# Changes to a minibinder for a CdiI immunity protein domain

The target was a CdiI immunity protein domain-containing protein from Myxococcota.

Target sequence: MNTRDERLRQFFGGSFHQDWDAEGAASWQDVIKHYAATVPRPLVVGIRNDLEEWLNESANDESQNLPPSFGCDYDPRSDGFTERQWVSQIVAELDRLLQN

Starting binder sequence: SLEDEIAEKLLKDLQFKVDRLEKAGAPASLISSLKSVIDELEAAKKSGDPTLLKEAIEFAISMNAMIESKMPFYDARIAELEAQQ

A model of the two together, with the target as the first chain:
């Protein structure tokens, strides 16, 4: 079975790769909405928990970045957020979408 | 078994998509993400553990659906590249 880091690599590399906006997403929130609408709910919950776990493990380093090996091509600092702040917003967005 | 048959069909579908993405010049991280799903499904099949296999099948189904949703964009890119030859 995949490790958490491998699941996160698959998530970021598949969702926020170099062409993520060219595929038609207007924002990172659109990418998350599409993911939640496409992937079965139990697996969406799993990724949400993996992201929260990553946040908890990095709580003592406010500047910690996602590993480059995750293949994330979106840079939230261009919108005024640290990567940890952005990942926290992803968790919040997934929680909102999972409510219904 | 039924799970083995489902996994074999998924592996064929996923590999087809890898081949199409490679032909389209899709991002390496997208292709690598999909290849990793294939590798994990093959490992779960080889393990002989039916719980691991069922879990890997569910994940592969989700990734197959995600890639399927992207295929119109990449198929259009293939058509553009072939027209330029």
């Amino acid at each position: 079975m995949n490790t958490r880091d491998e699941r996160l690599r698959q998530f970021f590399g598949g969702s926020f790769h170099q062409d993520w906006d060219a595929e038609g997403a207007a924002s990172w929130q659109d990418v998350i909405k599409h993911y939640a609408a496409t992937v079965p709910r139990p697996l969406v919950v799993g990724i949400r928990n993996d992201l929260e776990e990553w946040l908890n493990e990095s709580a003592n380093d406010e500047s910690q970045n996602l590993p480059p090996s995750f293949g994330c091509d979106y840079d939230p600092r261009s919108d005024g957020f640290t990567e940890r702040q952005w990942v926290s917003q992803i968790v919040a967005e997934l929680d909102r979408l999972l409510q219904n | 078994s039924l799970e083995d048959e489902i996994a074999e069909k998924l592996l064929k579908d996923l590999q087809f998509k890898v081949d199409r993405l490679e032909k389209a010049g899709a991002p390496a991280s997208l292709i690598s993400s999909l290849k990793s799903v294939i590798d994990e499904l093959e490992a779960a099949k080889k393990s002989g553990d039916p719980t691991l296999l069922k879990e890997a099948i569910e994940f592969a189904i989700s990734m197959n659906a995600m890639i399927e949703s992207k295929m119109p964009f990449y198929d259009a890119r293939i058509a553009e590249l072939e027209a330029q030859q």

Every structure and binding outcome described here comes from computational prediction, and nothing was measured.

## 1. Ser62Gln

Ser62Gln, in the binder's third helix, underperformed in silico against the starting design, which remained the baseline. The serine had rested against the target's Val39 and Pro40, whereas the mutant could not be placed on the target with confidence. Glutamine is considerably longer, and its polar amide may have been hard to accommodate beside these nonpolar residues.

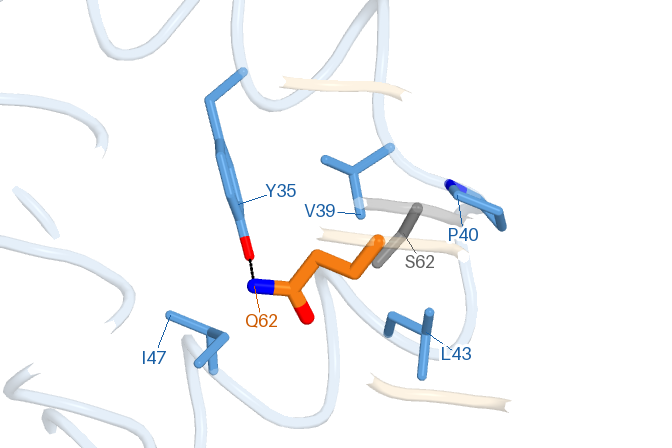
Ser62Gln, with the old side chain in gray, the new one in orange, and target residues Tyr35, Val39, Pro40, Leu43 and Ile47 in blue. In every panel, a dashed line is a polar contact in that particular model; some don't hold up in repeat predictions, and the text doesn't count them.

## 2. Phe59Ala

The change Phe59Ala, in binder helix 3, was predicted to destabilize the complex severely and was dropped. Phenylalanine had packed against the target's Leu43, and with alanine no reliable binding arrangement emerged. A methyl group probably could not cover the hydrophobic surface that the ring had shielded from water.

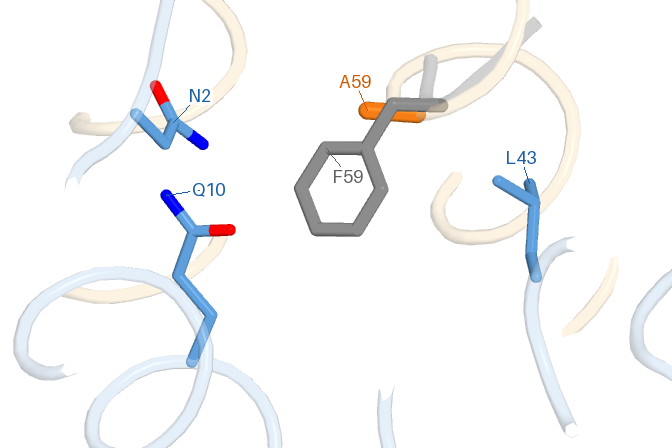
Phe59Ala laid onto the earlier design's pose, with target residues Asn2, Gln10 and Leu43.

## 3. Tyr74Phe

By the score, Tyr74Phe in binder helix 3 was far inferior, so the baseline stood. Tyrosine had both leaned on the target's Glu23 and hydrogen-bonded to it, while the mutant's position on the target was uncertain. Phenylalanine keeps the ring and lacks only the hydroxyl, which suggests that the hydrogen bond to the glutamate was an important part of this contact.

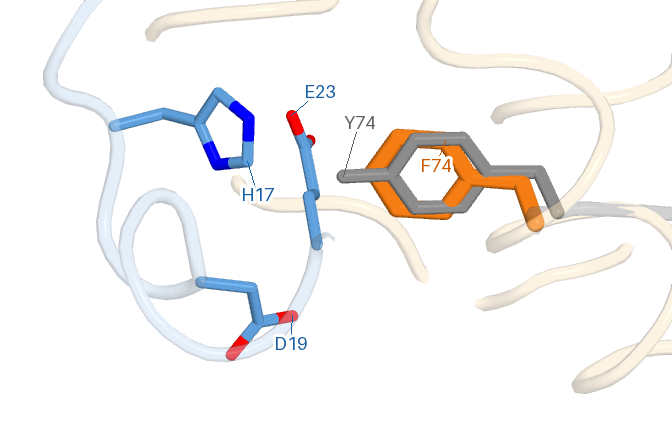
Tyr74Phe beside the target's His17, Asp19 and Glu23.

## 4. Ser69Thr

Ser69Thr, also in binder helix 3, outperformed the starting design in silico and became the baseline. Serine had hydrogen-bonded to the target's His34. Threonine kept that bond and also packed against the histidine, plausibly through its extra methyl group.

Elsewhere, binder Ser36 gained a hydrogen bond to target Arg9, and binder Val37 and Phe59 came against target Gln10 and Arg7, respectively. Binder Ser29 lost its hydrogen bond to the backbone of target Gly13. The benefit may therefore have extended beyond the local packing.

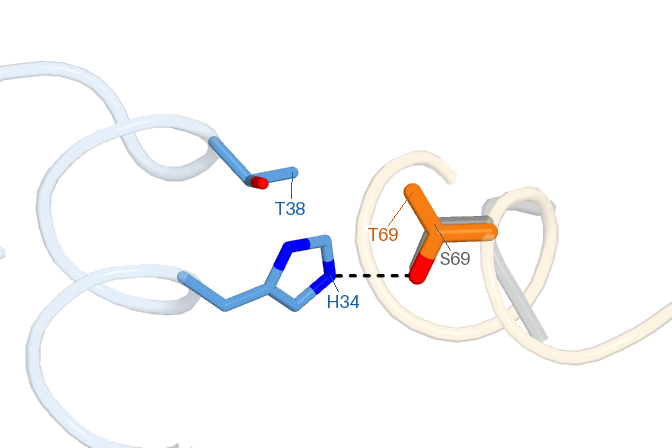
Ser69Thr with target residues His34 and Thr38.

## 5. Arg77Tyr

The Arg77Tyr mutant, changed toward the end of binder helix 3, underperformed by a wide margin in silico and was set aside. Arginine had formed a salt bridge with Asp19 in a target loop, and the mutant gave no trustworthy model of the complex. Tyrosine can donate a hydrogen bond but has no positive charge, so the loss of the charge pair was the likely cause.

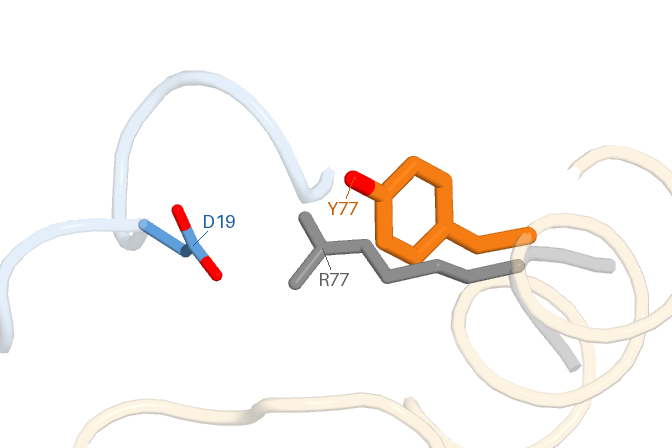
Arg77Tyr superimposed on the earlier design's pose, next to target Asp19.

## 6. Glu58Val

Glu58Val, in binder helix 3, was predicted to stabilize the complex, and it joined Ser69Thr in the baseline. The old and new side chains both lay against the target's Leu43, so the contacts alone did not explain the gain. One reasonable inference is that nonpolar valine suited a leucine neighbor better than glutamate, whose charged end is costly to shield from water.

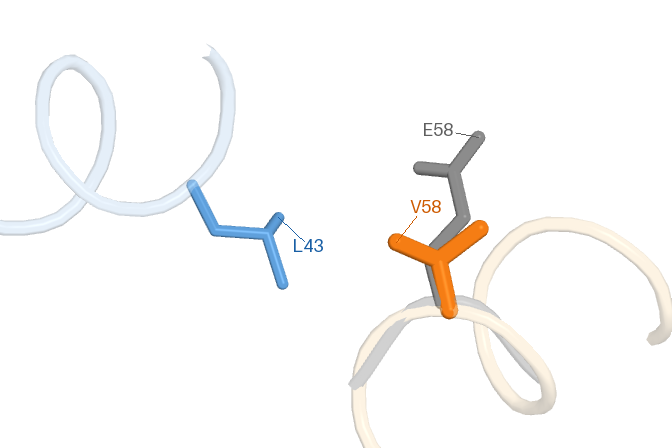
Glu58Val alongside the target's Leu43.

## 7. Leu52Glu

With Leu52Glu, early in binder helix 3, the design was about level with the baseline by the score, and leucine was retained. Leucine had packed against the target's Met1, which glutamate only grazed. Chain ends are often mobile, and this contact at the target's N-terminus seems to have contributed little.

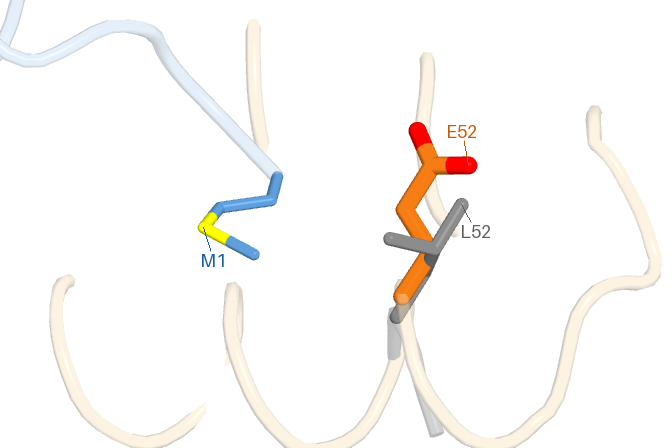
Leu52Glu near target residue Met1.

## 8. Lys70Asn

A large destabilization of the complex was predicted for Lys70Asn in binder helix 3, and the change was not kept. Lysine had lain along the target's Glu23, formed a salt bridge with it and hydrogen-bonded to the backbone of target Gly14. The mutant had no well-defined placement. Being short and neutral, asparagine presumably lacked both the reach and the charge for that role.

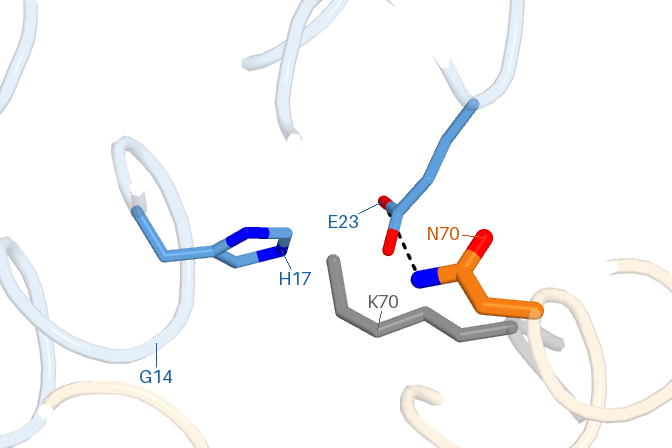
Lys70Asn with the target's Gly14, His17 and Glu23.

## 9. Phe73Trp

Phe73Trp, in binder helix 3, proved far inferior by the score and left the baseline unchanged. The phenyl ring had sat against the target's Ala22 and Glu23, but the tryptophan mutant could not be positioned reliably. Aromatic character was evidently not enough, and the larger indole may have been too bulky for this spot.

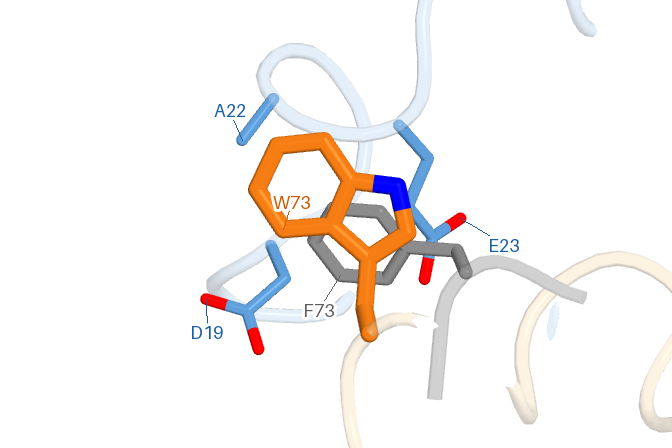
Phe73Trp next to target residues Asp19, Ala22 and Glu23.

## 10. Arg77Tyr

Arg77Tyr was tried again in binder helix 3, now on the Glu58Val/Ser69Thr baseline, and was predicted to destabilize the complex greatly. Arginine had still been paired with the target's Asp19, and replacing it again left the binding arrangement unresolved. The changes adopted elsewhere apparently could not make up for the salt bridge, and arginine stayed.

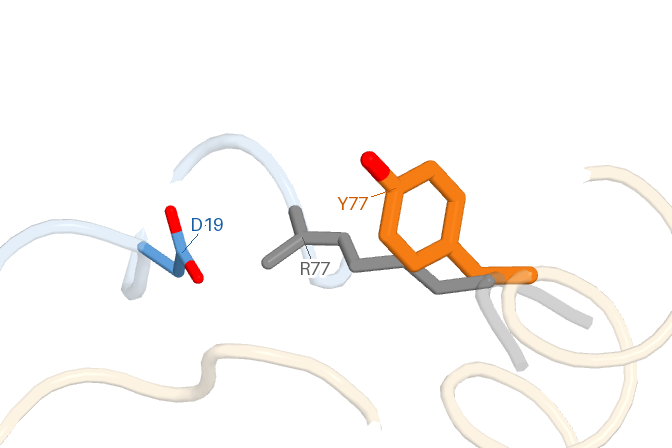
Arg77Tyr overlaid on the earlier design's pose, with the target's Asp19.

## 11. Met66Tyr

Met66Tyr, in the middle of binder helix 3, was far superior by the score, making Glu58Val/Met66Tyr/Ser69Thr the baseline. Methionine had nestled among the target's His34, Tyr35, Thr38 and Val39. Tyrosine preserved that packing and added a hydrogen bond to target Ser15. Its rigid ring probably filled the site well while holding the hydroxyl within reach of a polar partner.

Nearby, binder Ser62 traded its contact with target Val39 for one with Pro40, and binder Met63 came against that valine.

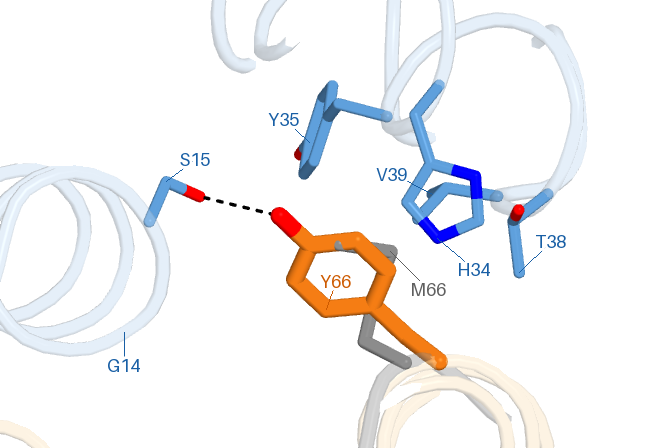
Met66Tyr among target residues Gly14, Ser15, His34, Tyr35, Thr38 and Val39.

## 12. Phe59Tyr

In silico, Phe59Tyr in binder helix 3 performed about as well as the baseline and was not adopted. Tyrosine kept phenylalanine's packing against the target's Gln10 and Leu43 and added a hydrogen bond to Gln10. Taken with the alanine mutant, this suggests that the ring mattered and the hydroxyl added little, perhaps because its new bond merely replaced bonds to water.

Other contacts shifted too. Binder Ser29 left target Gly13 and hydrogen-bonded to the backbone of target Gly71. Binder Ser33 and Val37 gained packing against target Gly13 and Gln10, respectively, while binder Met63 lost touch with target Val39.

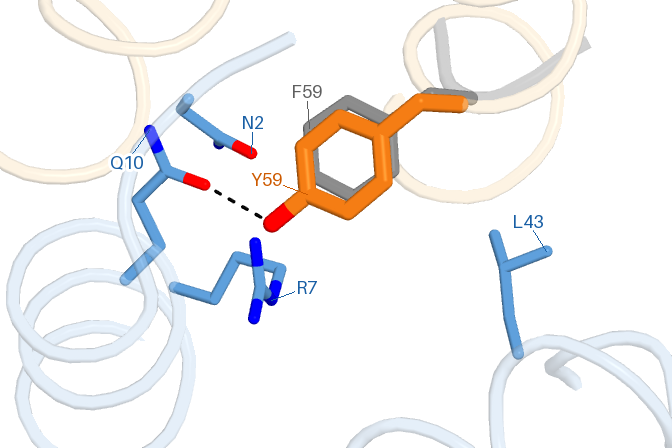
Phe59Tyr with the target's Asn2, Arg7, Gln10 and Leu43.

## 13. Ser29Thr

Ser29Thr, in binder helix 2, was predicted to leave the stability of the complex about the same, so serine remained. Both residues fitted against the target's Gly13 and Gly71, but threonine lacked serine's hydrogen bond to the Gly13 backbone. That bond may have been worth little, or the added methyl group may have offset its loss.

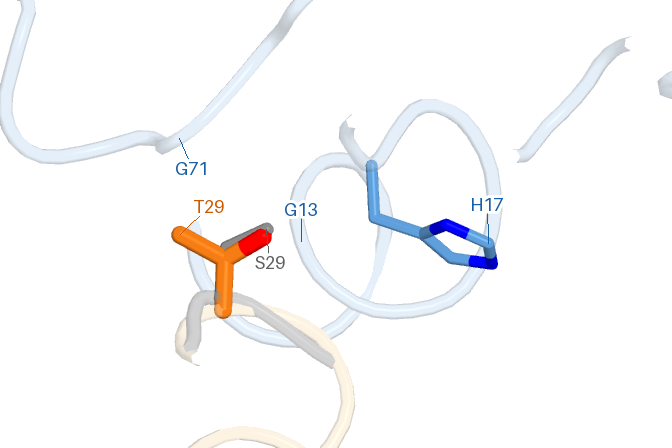
Ser29Thr beside target residues Gly13, His17 and Gly71.

## 14. Pro27Arg

Pro27Arg, in the binder loop leading into helix 2, underperformed heavily in silico and was discarded. Proline had rested on the target's His17, Gln18 and Asp19. Arginine lost the His17 contact but still packed against the others, adding a hydrogen bond to Gln18 and a salt bridge to Asp19.

Binder Ser29 also lost its hydrogen bond to the backbone of target Gly13 and its contact with target Gly71. Proline's compact, rigid ring may have held the loop in a close fit that was worth more than the new polar interactions.

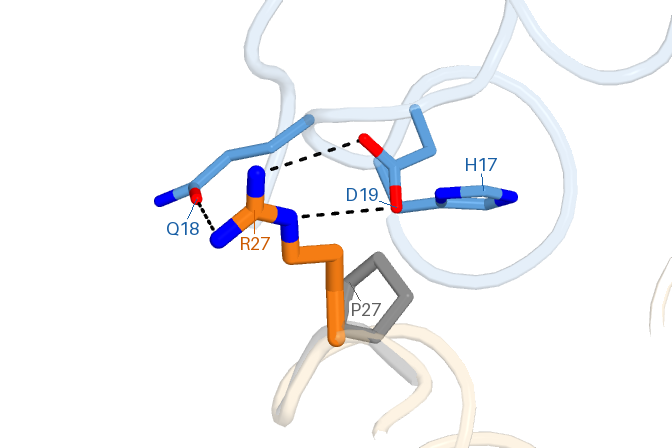
Pro27Arg with the target's His17, Gln18 and Asp19.

## 15. Tyr74Asn

The helix 3 change Tyr74Asn made the binder far inferior by the score and was not carried forward. Tyrosine had supplied packing and a hydrogen bond at the target's Glu23, and no dependable complex was modelled with asparagine. An amide can donate a hydrogen bond, but this one was probably too short to reach. Together with the phenylalanine result, this suggests that the site needed a donor held out at the length of a tyrosine.

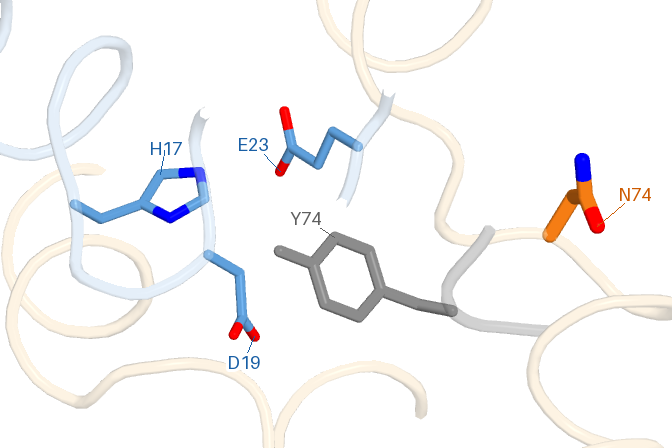
Tyr74Asn laid onto the earlier design's pose, with target residues His17, Asp19 and Glu23.

## 16. Arg77Trp

Arg77Trp, in binder helix 3, was predicted to destabilize the complex sharply, and the baseline was kept. The change removed the arginine that paired with the target's Asp19, and the mutant's placement became uncertain. As with tyrosine, a large neutral ring appeared to be no substitute for a flexible, positively charged side chain facing the aspartate.

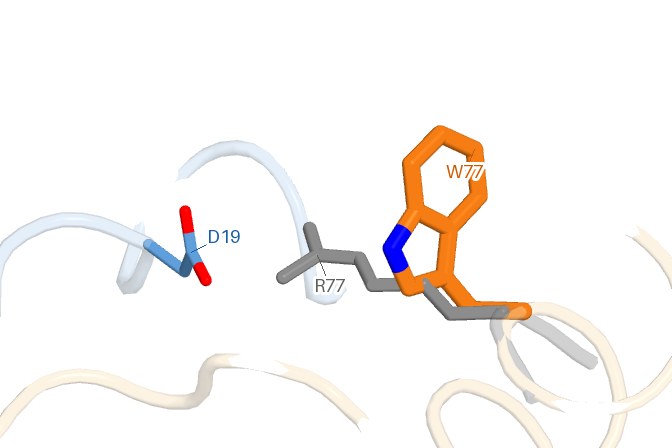
Arg77Trp superimposed on the earlier design's pose, near target Asp19.

## 17. Lys70His

The Lys70His mutant, changed in binder helix 3, greatly underperformed the baseline in silico and was dropped. Histidine still packed against the target's Glu23 and hydrogen-bonded to it, but lysine's salt bridge and its bond to the backbone of target Gly14 were gone.

Binder Phe73 and Tyr74 gained packing against target Asp19, and Tyr74 also hydrogen-bonded to it, without making up the loss. Histidine is shorter than lysine and mostly uncharged at neutral pH, so it probably shared asparagine's shortcomings.

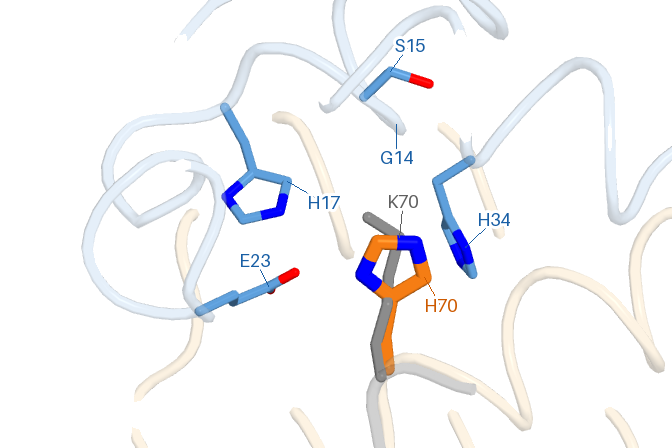
Lys70His among the target's Gly14, Ser15, His17, Glu23 and His34.

## 18. Val37Lys

By the score, Val37Lys in binder helix 2 was far inferior, and valine was retained. Valine had only brushed the target's Gln10, yet the mutant could not be confidently placed. So slight a contact did not explain so large an effect. A long, charged side chain may have crowded the interface or disturbed the packing of the binder's own helices.

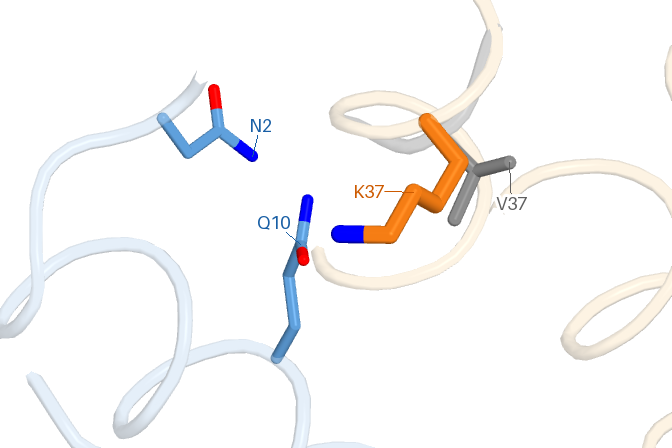
Val37Lys overlaid on the earlier design's pose, with target residues Asn2 and Gln10.

## Final design

The best design overall was Glu58Val/Met66Tyr/Ser69Thr. It far outperformed the starting binder in silico, and its interface was predicted with confidence.

Final binder sequence: SLEDEIAEKLLKDLQFKVDRLEKAGAPASLISSLKSVIDELEAAKKSGDPTLLKEAIVFAISMNAYIETKMPFYDARIAELEAQQ

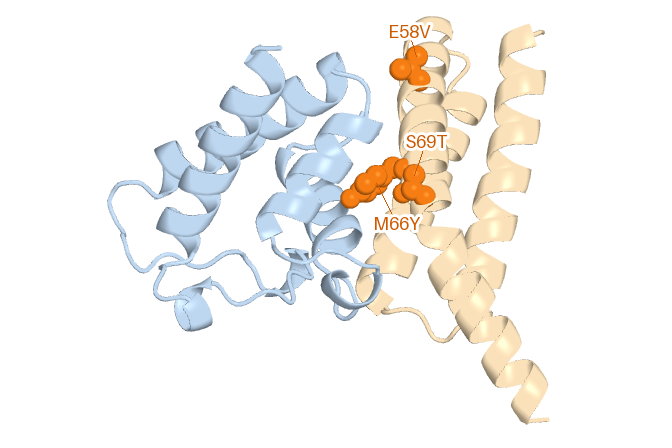
The whole final complex, with the target in pale blue, the binder in pale orange and the Glu58Val/Met66Tyr/Ser69Thr side chains as orange spheres.

## What this target wants from a binder

The predictions favored a third helix that combined close packing with well-placed polar groups. The largest gain came from tyrosine at binder position 66, which fitted against target His34, Tyr35, Thr38 and Val39 while hydrogen-bonding to Ser15. Threonine at 69 both packed and bonded with target His34. Near target Leu43, the preference was for phenylalanine or tyrosine at binder position 59 and for valine over glutamate at 58.

At the target's acidic Asp19 and Glu23, the predictions favored the long, positive side chains of binder Arg77 and Lys70, the hydroxyl-bearing ring of Tyr74, and phenylalanine at 73. Binder Pro27 fitted the target loop from His17 to Asp19. In helix 2, binder Leu30, Ser32, Ser33, Ser36 and Glu40 added hydrogen bonds to the target's N-terminal region, though these residues were never varied. Binder positions 29 and 52 tolerated the changes tried.

The predictions argued against removing the charge at binder position 70 or 77, the tyrosine hydroxyl at 74, or the ring at 59. They also disfavored a longer side chain at 62, a bulkier ring at 73, lysine at 37 and arginine at 27. A new polar contact was no guarantee of improvement, and the favored changes all preserved the contacts their position already made.